A minibinder against a Rhodospirillales methyltransferase

The target is a methyltransferase from Rhodospirillales.

Target sequence: MSSHLLTWLKLWIRNPLRLGAIAPSSRELALAMARLVPIDGLGPVVELGGGTGVVTRGLLETGIAPDDLIVIERDPTLHALLRKQFPAVHVILGDATDLSHILAPMNLPPVRAVVSGLPLLSMSKPVQRKIVEEALKVMGQGGPLIQFTYGPFSPIARRHFGLVGRVAERVFANLPPASVWEYWQSRPV

Starting binder sequence: MKPFFLDYKNSDVSFTILVFKKDGKIIFVDGDGNIKILDSFDELKDFIKDYFKKNMPNFKDKDDFEEMLEDLLDFLKDFVKYLDQ

The two are predicted to dock like this:
């Protein structure tokens, strides 16, 4: 390796943001997540962290009935925006750490899938664990739990929760790339 | 050319790697500037397994190490396929 190449590589390593990383298209990720949700079946679909509604729209576009879709959003401003955009969707002001409590009065069958747009890796470990526990509680033996993240690693500690996980799709347009993870509770094959 | 850069840190380990392809070769560079040139993903996989066993601090939880390594290798497999397009 020439000394010039080695010098350039060392400078490049020190300045990773100059690699031109951009976030992948929100719509592309939203559709990738939504395609993993069973369109048919009993029980609602729950979205955690509805945000500005990009994933919510993707779920509807793939064929989830609005009456089957429950969106949990803790920010009152985003909640109001979501209700205006999606009047037929069940948009609930609340925290994902309280999910089972929020859903209990609704007397629902087990949730068919949980779709999370939450930045789990940015949260404290106790909060992250509580959100995953709550999602698993409302799904019962169902699934999947669907979560996107940036980078190569699972945002959820699979062995701690008794989960198997896989990457359903990656988007390499960015550094770090985005990955859409799908998790199921461990079961006999 | 689209390189993959990873700067990873947790309570057990810290490492920096860069992986890219040039002239049909896979090039691995670590945070110390050590360079390995490889011909295929299979060679990269074997090198990465050996690299992390020999060159990194022990994980407190062996299963966490195996999980991290599996995730990284699965990513690099997909990344090398992407670079071939």
């Amino acid at each position: 390796m020439s000394s010039h190449l080695l010098t350039w590589l060392k400078l490049w390593i020190r300045n990773p943001l100059r690699l031109g990383a951009i976030a992948p298209s929100s719509r592309e990720l939203a559709l990738a997540m939504a395609r993993l949700v069973p369109i048919d079946g009993l029980g609602p679909v729950v979205e955690l962290g509805g945000g500005t509604g990009v994933v919510t729209r993707g779920l509807l576009e793939t064929g989830i009935a609005p009456d089957d879709l429950i969106v949990i959003e803790r920010d009152p401003t985003l909640h109001a925006l979501l209700r205006k955009q999606f009047p037929a969707v069940h948009v609930i002001l609340g925290d994902a750490t309280d999910l089972s409590h929020i859903l209990a009065p609704m007397n629902l069958p087990p949730v068919r899938a949980v779709v999370s747009g939450l930045p789990l890796l940015s949260m404290s470990k106790p909060v992250q664990r509580k959100i995953v526990e709550e999602a698993l509680k409302v799904m019962g033996q169902g699934g999947p739990l669907i979560q996107f993240t940036y980078g190569p690693f699972s945002p959820i500690a699979r062995r701690h929760f008794g989960l198997v996980g896989r990457v359903a799709e990656r988007v390499f347009a960015n550094l770090p790339p985005a990955s859409v993870w799908e998790y199921w509770q461990s079961r006999p094959v | 050319m689209k390189p993959f850069f990873l700067d990873y840190k947790n309570s057990d380990v810290s490492f920096t790697i860069l992986v890219f392809k040039k002239d049909g070769k896979i090039i691995f560079v670590d945070g110390d500037g050590n360079i390995k040139i490889l011909d295929s993903f299979d060679e990269l996989k074997d090198f990465i397994k050996d690299y992390f066993k020999k060159n990194m601090p022990n994980f407190k939880d062996k299963d966490d190490f195996e999980e991290m390594l599996e995730d990284l290798l699965d990513f690099l497999k997909d990344f090398v396929k992407y670079l071939d397009q």

All structures and effects on binding described here come from a prediction model, and none from a laboratory measurement.

The first trial, D64L+D74N, is predicted to boost binding. In the binder's second helix, Asp64 forms a salt bridge with target Arg159, whereas Leu64 finds no lasting partner. Position 74 only grazes target Arg170 as either residue. Both substitutions remove a negative charge, but the contacts do not explain the gain, and neither can be credited alone. Both enter the working design.

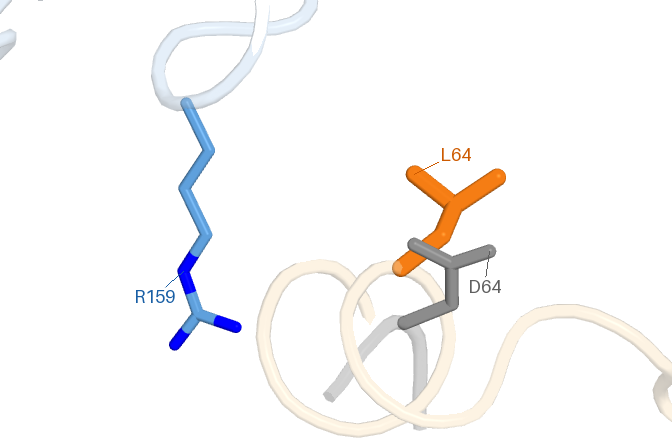
D64L beside target Arg159, with the old side chain in gray, the new one in orange and target residues in blue. Throughout, dashed lines are the polar contacts of just the one model drawn; the text counts only contacts that most of the models share.

With N55Q, predicted affinity is essentially unchanged. This position in the binder's first helix stays clear of the target with either amide, although binder Glu67 gains a contact with target Arg159. The working design keeps Asn55.

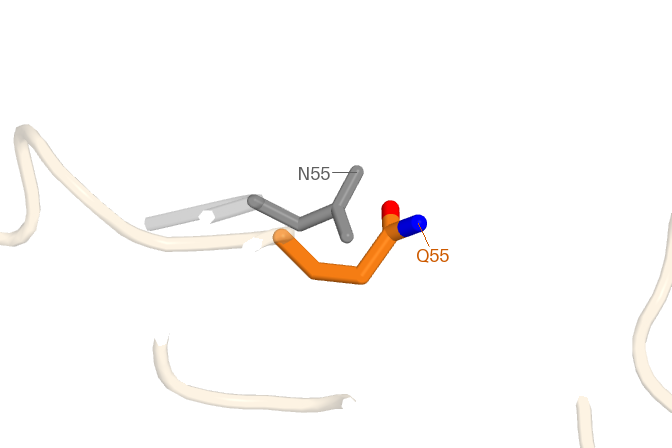
N55Q, with no target residue near enough to draw.

F75H ranks worse. Phe75, in the binder's second helix, lies against target Pro152, Arg170, Phe172 and Pro177. Histidine adds a hydrogen bond to Arg170 but loses Pro177, and binder Phe20 parts from target Leu9. The new bond probably cannot repay the loss of a larger, nonpolar ring among prolines and a phenylalanine. Phe75 stays.

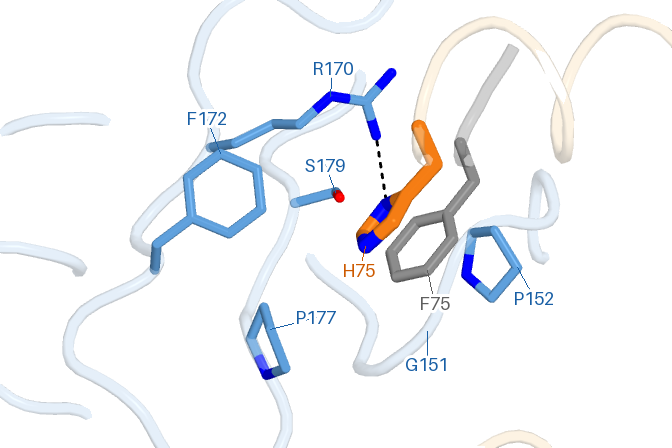
F75H among target Gly151, Pro152, Arg170, Phe172, Pro177 and Ser179.

F5I leaves predicted binding about where it was. Phe5, on the binder's first strand, rests on target Trp12 and Pro16. Isoleucine holds neither, and binder Pro3 also leaves Trp12. These contacts appear to be dispensable, but nothing is gained and the substitution is dropped.

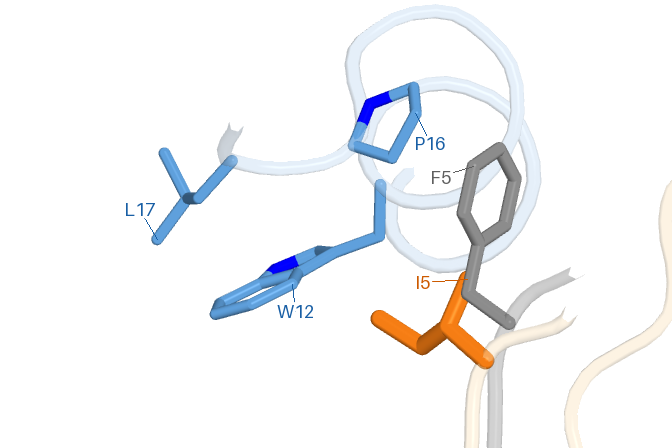
F5I near target Trp12, Pro16 and Leu17.

The E67I trial ranks level with the working design. Glu67, in the binder's second helix, lies along target Arg158 and pairs with its charge, while isoleucine hardly reaches it. The salt bridge from binder Asp63 to target Arg159 also disappears. Such ion pairs may be worth little here, perhaps because water solvates the separated charges well. Glu67 is retained.

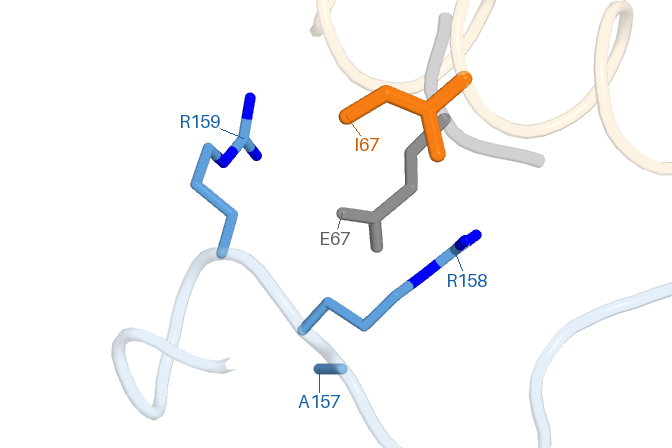
E67I beside target Ala157, Arg158 and Arg159.

D30Q is predicted to bind better. Asp30, on the binder's third strand, only brushes target Ile13, and glutamine makes no persistent contact. The additions come elsewhere: binder Asp61 hydrogen-bonds to target His160, and binder Glu67 to the backbone of target Arg158. Removing a charge near a nonpolar residue may help, but any benefit seems indirect. Gln30 joins the working design.

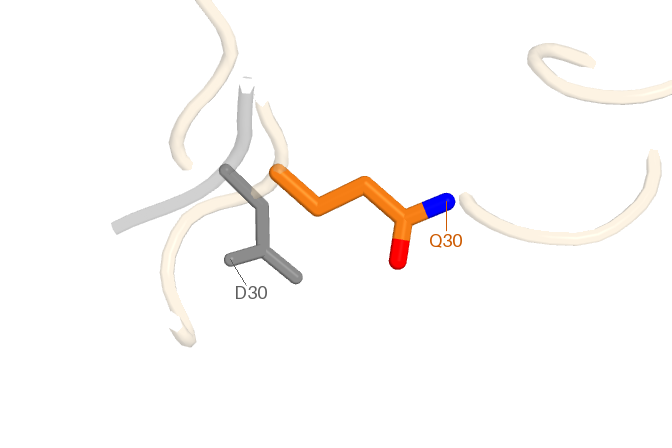
D30Q, with the old binder superimposed on the new pose and no target residue close enough to show.

K2I makes no appreciable difference to predicted affinity. Neither side chain keeps hold of the target from the binder's N-terminal loop, so the added hydrophobic surface has no evident partner. Lys2 remains.

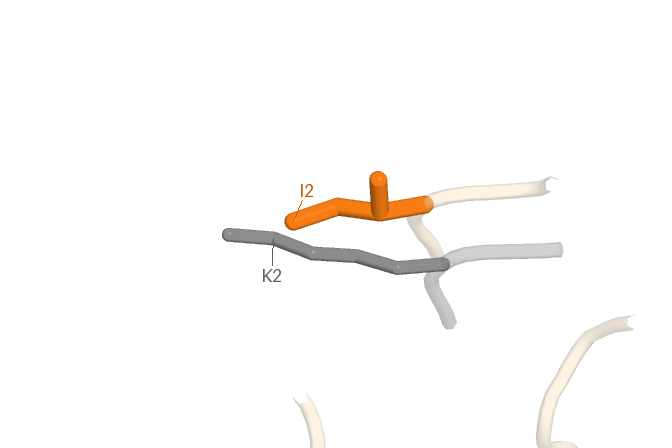
K2I, with no target residue within drawing range.

Predicted affinity is lower with Y82L. Near the end of the binder's second helix, tyrosine and leucine both touch target Phe172, but with leucine, binder Asp78 loses its own contact with that ring. A broad aromatic side chain plausibly covers Phe172 better and helps seat the neighboring helical turn. The working design keeps Tyr82.

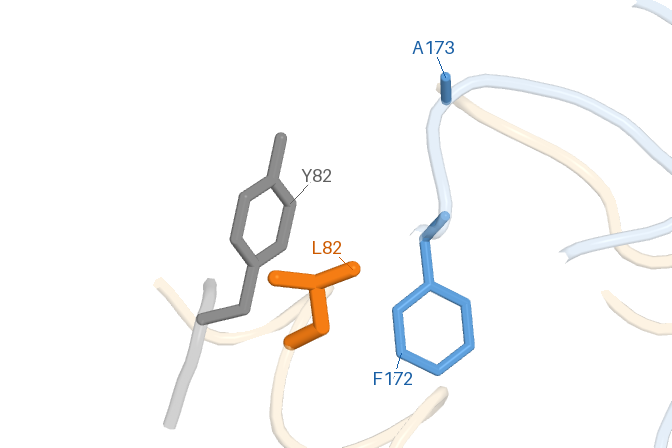
Y82L beside target Phe172 and Ala173.

S11P ranks about the same as the working design. Proline restricts backbone motion, but this binder loop has no sustained contact with the target before or after. The substitution is not adopted.

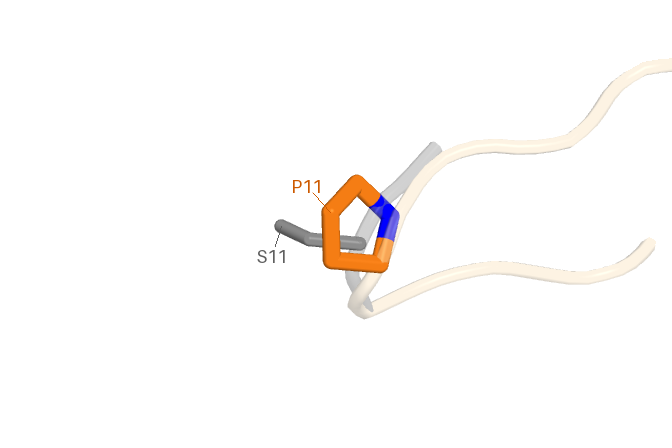
S11P, with the old binder overlaid on the new pose and no target residue near enough to appear.

With P57K, the design is more likely to bind, by the model. Neither residue engages the target from the loop between the binder's helices, yet binder Leu64 now settles against target Ala157. Releasing proline's backbone constraint may let the start of the second helix sit more snugly. Lys57 is carried forward.

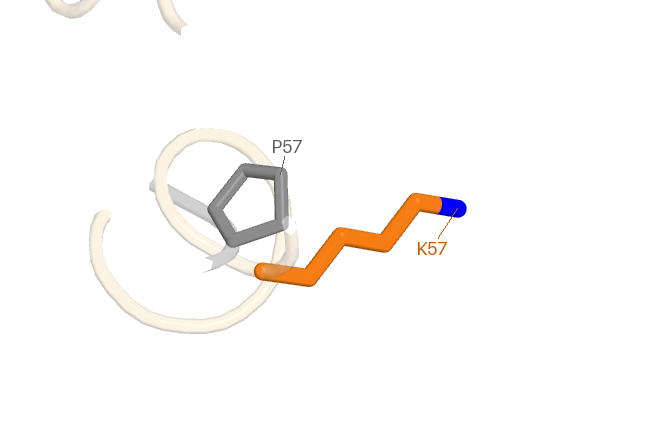
P57K, with no target residue close enough to draw.

F79Y has little effect on predicted binding. Either ring reaches from the binder's second helix to target Phe172, so the extra hydroxyl seems to be tolerated without contributing. Phe79 stays.

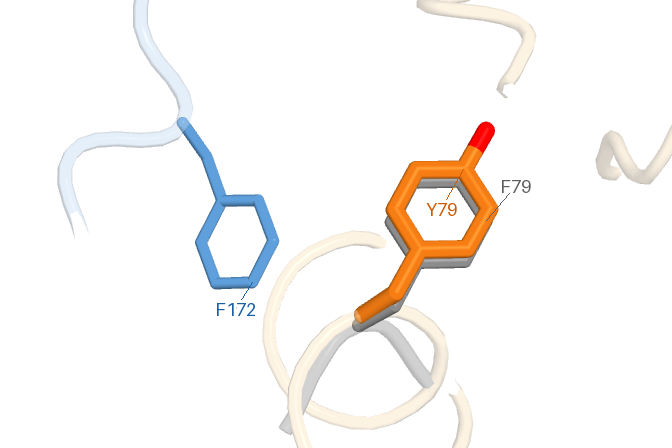
F79Y beside target Phe172.

For E67D, predicted affinity holds steady. Binder Glu67 by now lies against target Arg158 and Arg159 and hydrogen-bonds to their backbone. The shorter aspartate still touches both but trades those bonds for a salt bridge to Arg159, which binder Glu66 also engages. One polar arrangement apparently stands in for the other, and Glu67 is kept.

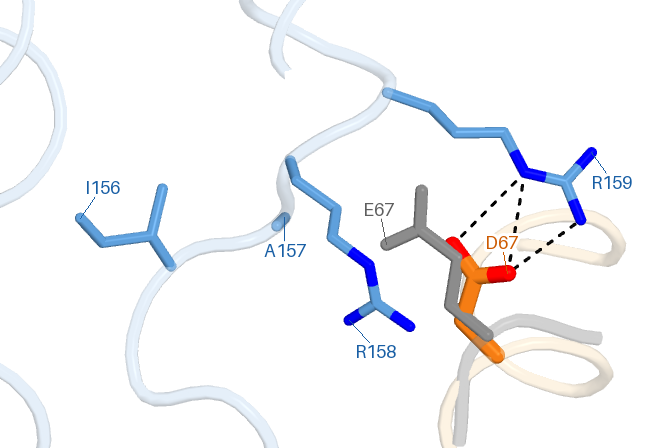
E67D near target Ile156, Ala157, Arg158 and Arg159.

D71N+N74D ranks far worse. Asp71, midway along the binder's second helix, touches target Phe153 and Trp181, hydrogen-bonds to the Ser154 backbone and forms a salt bridge with Arg158. Asparagine retains only Trp181, while position 74 still just skims target Arg170. The binder shifts: its Glu67 pairs with Arg158 and its Leu72 meets Phe153, but its Phe4, Asp61 and Leu64 lose target Pro152, His160 and Ala157, respectively. The contacts suggest that the carboxylate at 71 is an anchor, although the two substitutions are not tested separately. Both are discarded.

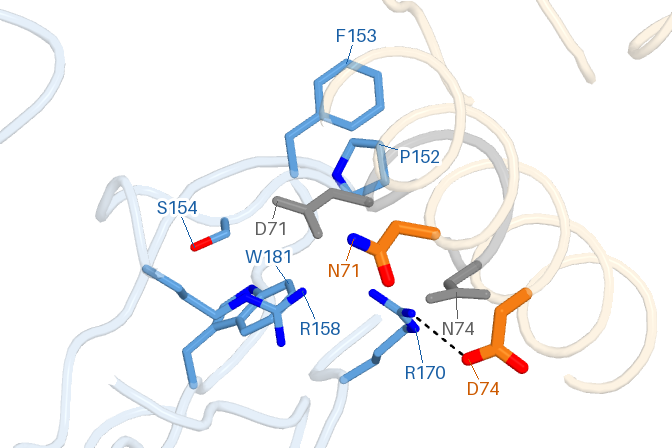
D71N+N74D with target Pro152, Phe153, Ser154, Arg158, Arg170 and Trp181.

M68I is predicted to diminish binding sharply. Both residues contact target Phe153 from the binder's second helix, but with isoleucine, binder Leu72 loses target Pro152, and binder Leu64 gives up target Ala157, which binder Glu67 now touches. Flexible methionine can mold itself to an aromatic ring, whereas isoleucine branches next to the backbone and may unseat the helix. Met68 remains.

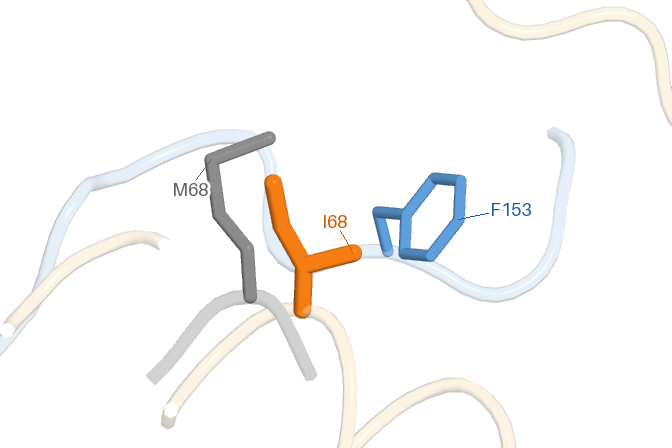
M68I against target Phe153.

Predicted affinity is much lower with E67Y. Tyrosine still lies against target Arg158 and Arg159 but lacks glutamate's hydrogen bonds to their backbone. Binder Asp61 and Leu64 also separate from target His160 and Ala157. Since aspartate, and isoleucine in an earlier design, are tolerated without those bonds, the ring's bulk is the likelier cause. The working design is unchanged.

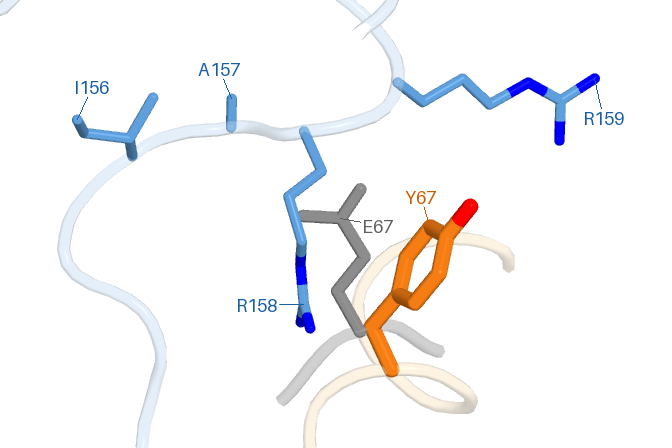
E67Y near target Ile156, Ala157, Arg158 and Arg159.

E67G+F75Y is predicted to bind worse. Glycine, which also tends to destabilize helices, leaves only a glancing contact with target Arg158. Binder Tyr75 keeps target Pro152, Arg170 and Phe172 but, like histidine before it, misses Pro177. The binder's contacts from Asp61 to target His160 and from Leu64 to target Ala157 vanish too. Either substitution could be responsible, and neither is kept.

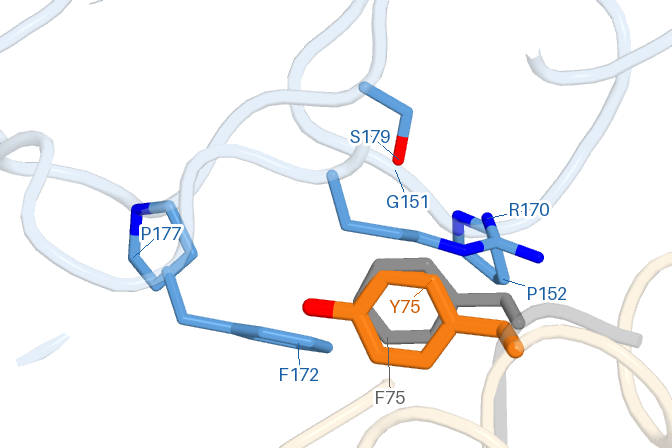
F75Y among target Gly151, Pro152, Arg170, Phe172, Pro177 and Ser179.

The best design overall carries D30Q+P57K+D64L+D74N. It ranks far better than the starting design, and the model is confident in its interface.

Final binder sequence: MKPFFLDYKNSDVSFTILVFKKDGKIIFVQGDGNIKILDSFDELKDFIKDYFKKNMKNFKDKDLFEEMLEDLLNFLKDFVKYLDQ

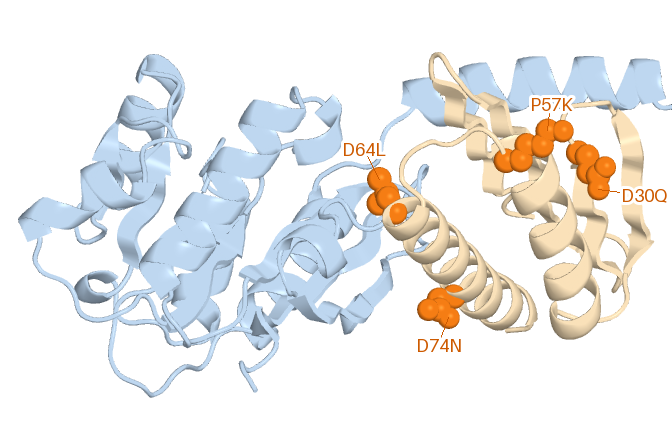
The final complex, with the target in pale blue, the binder in pale orange and the side chains that differ from the start as orange spheres.

The predictions favor a binder that lays a helix across the target's loop residues Pro152, Phe153, Phe172 and Pro177. On that helix they favor flexible methionine at 68 against Phe153, phenylalanine at 75 reaching both prolines, and aromatic rings at 79 and 82 against Phe172. Aspartate at 71 appears to fix the helix in place through the target's Ser154 backbone and Arg158.

Around this core, binder Asp61 meets target His160, Leu64 meets Ala157, and Asp78 pairs with Arg170, while the binder's N-terminal region and strands add nonpolar contacts with target Trp8, Leu9, Trp12, Ile13, Pro152 and Phe153. Position 67, facing target Arg158 and Arg159, accepts either acid and, earlier on, isoleucine. The predictions also favor glutamine at 30 and lysine at 57, neither of which holds the target directly.

The choices to avoid, by the model, are tyrosine at 67, isoleucine at 68, histidine at 75 and leucine at 82. Neutralizing Asp71, placing glycine at 67 and adding a hydroxyl at 75 are also suspect, though each is seen only alongside another substitution.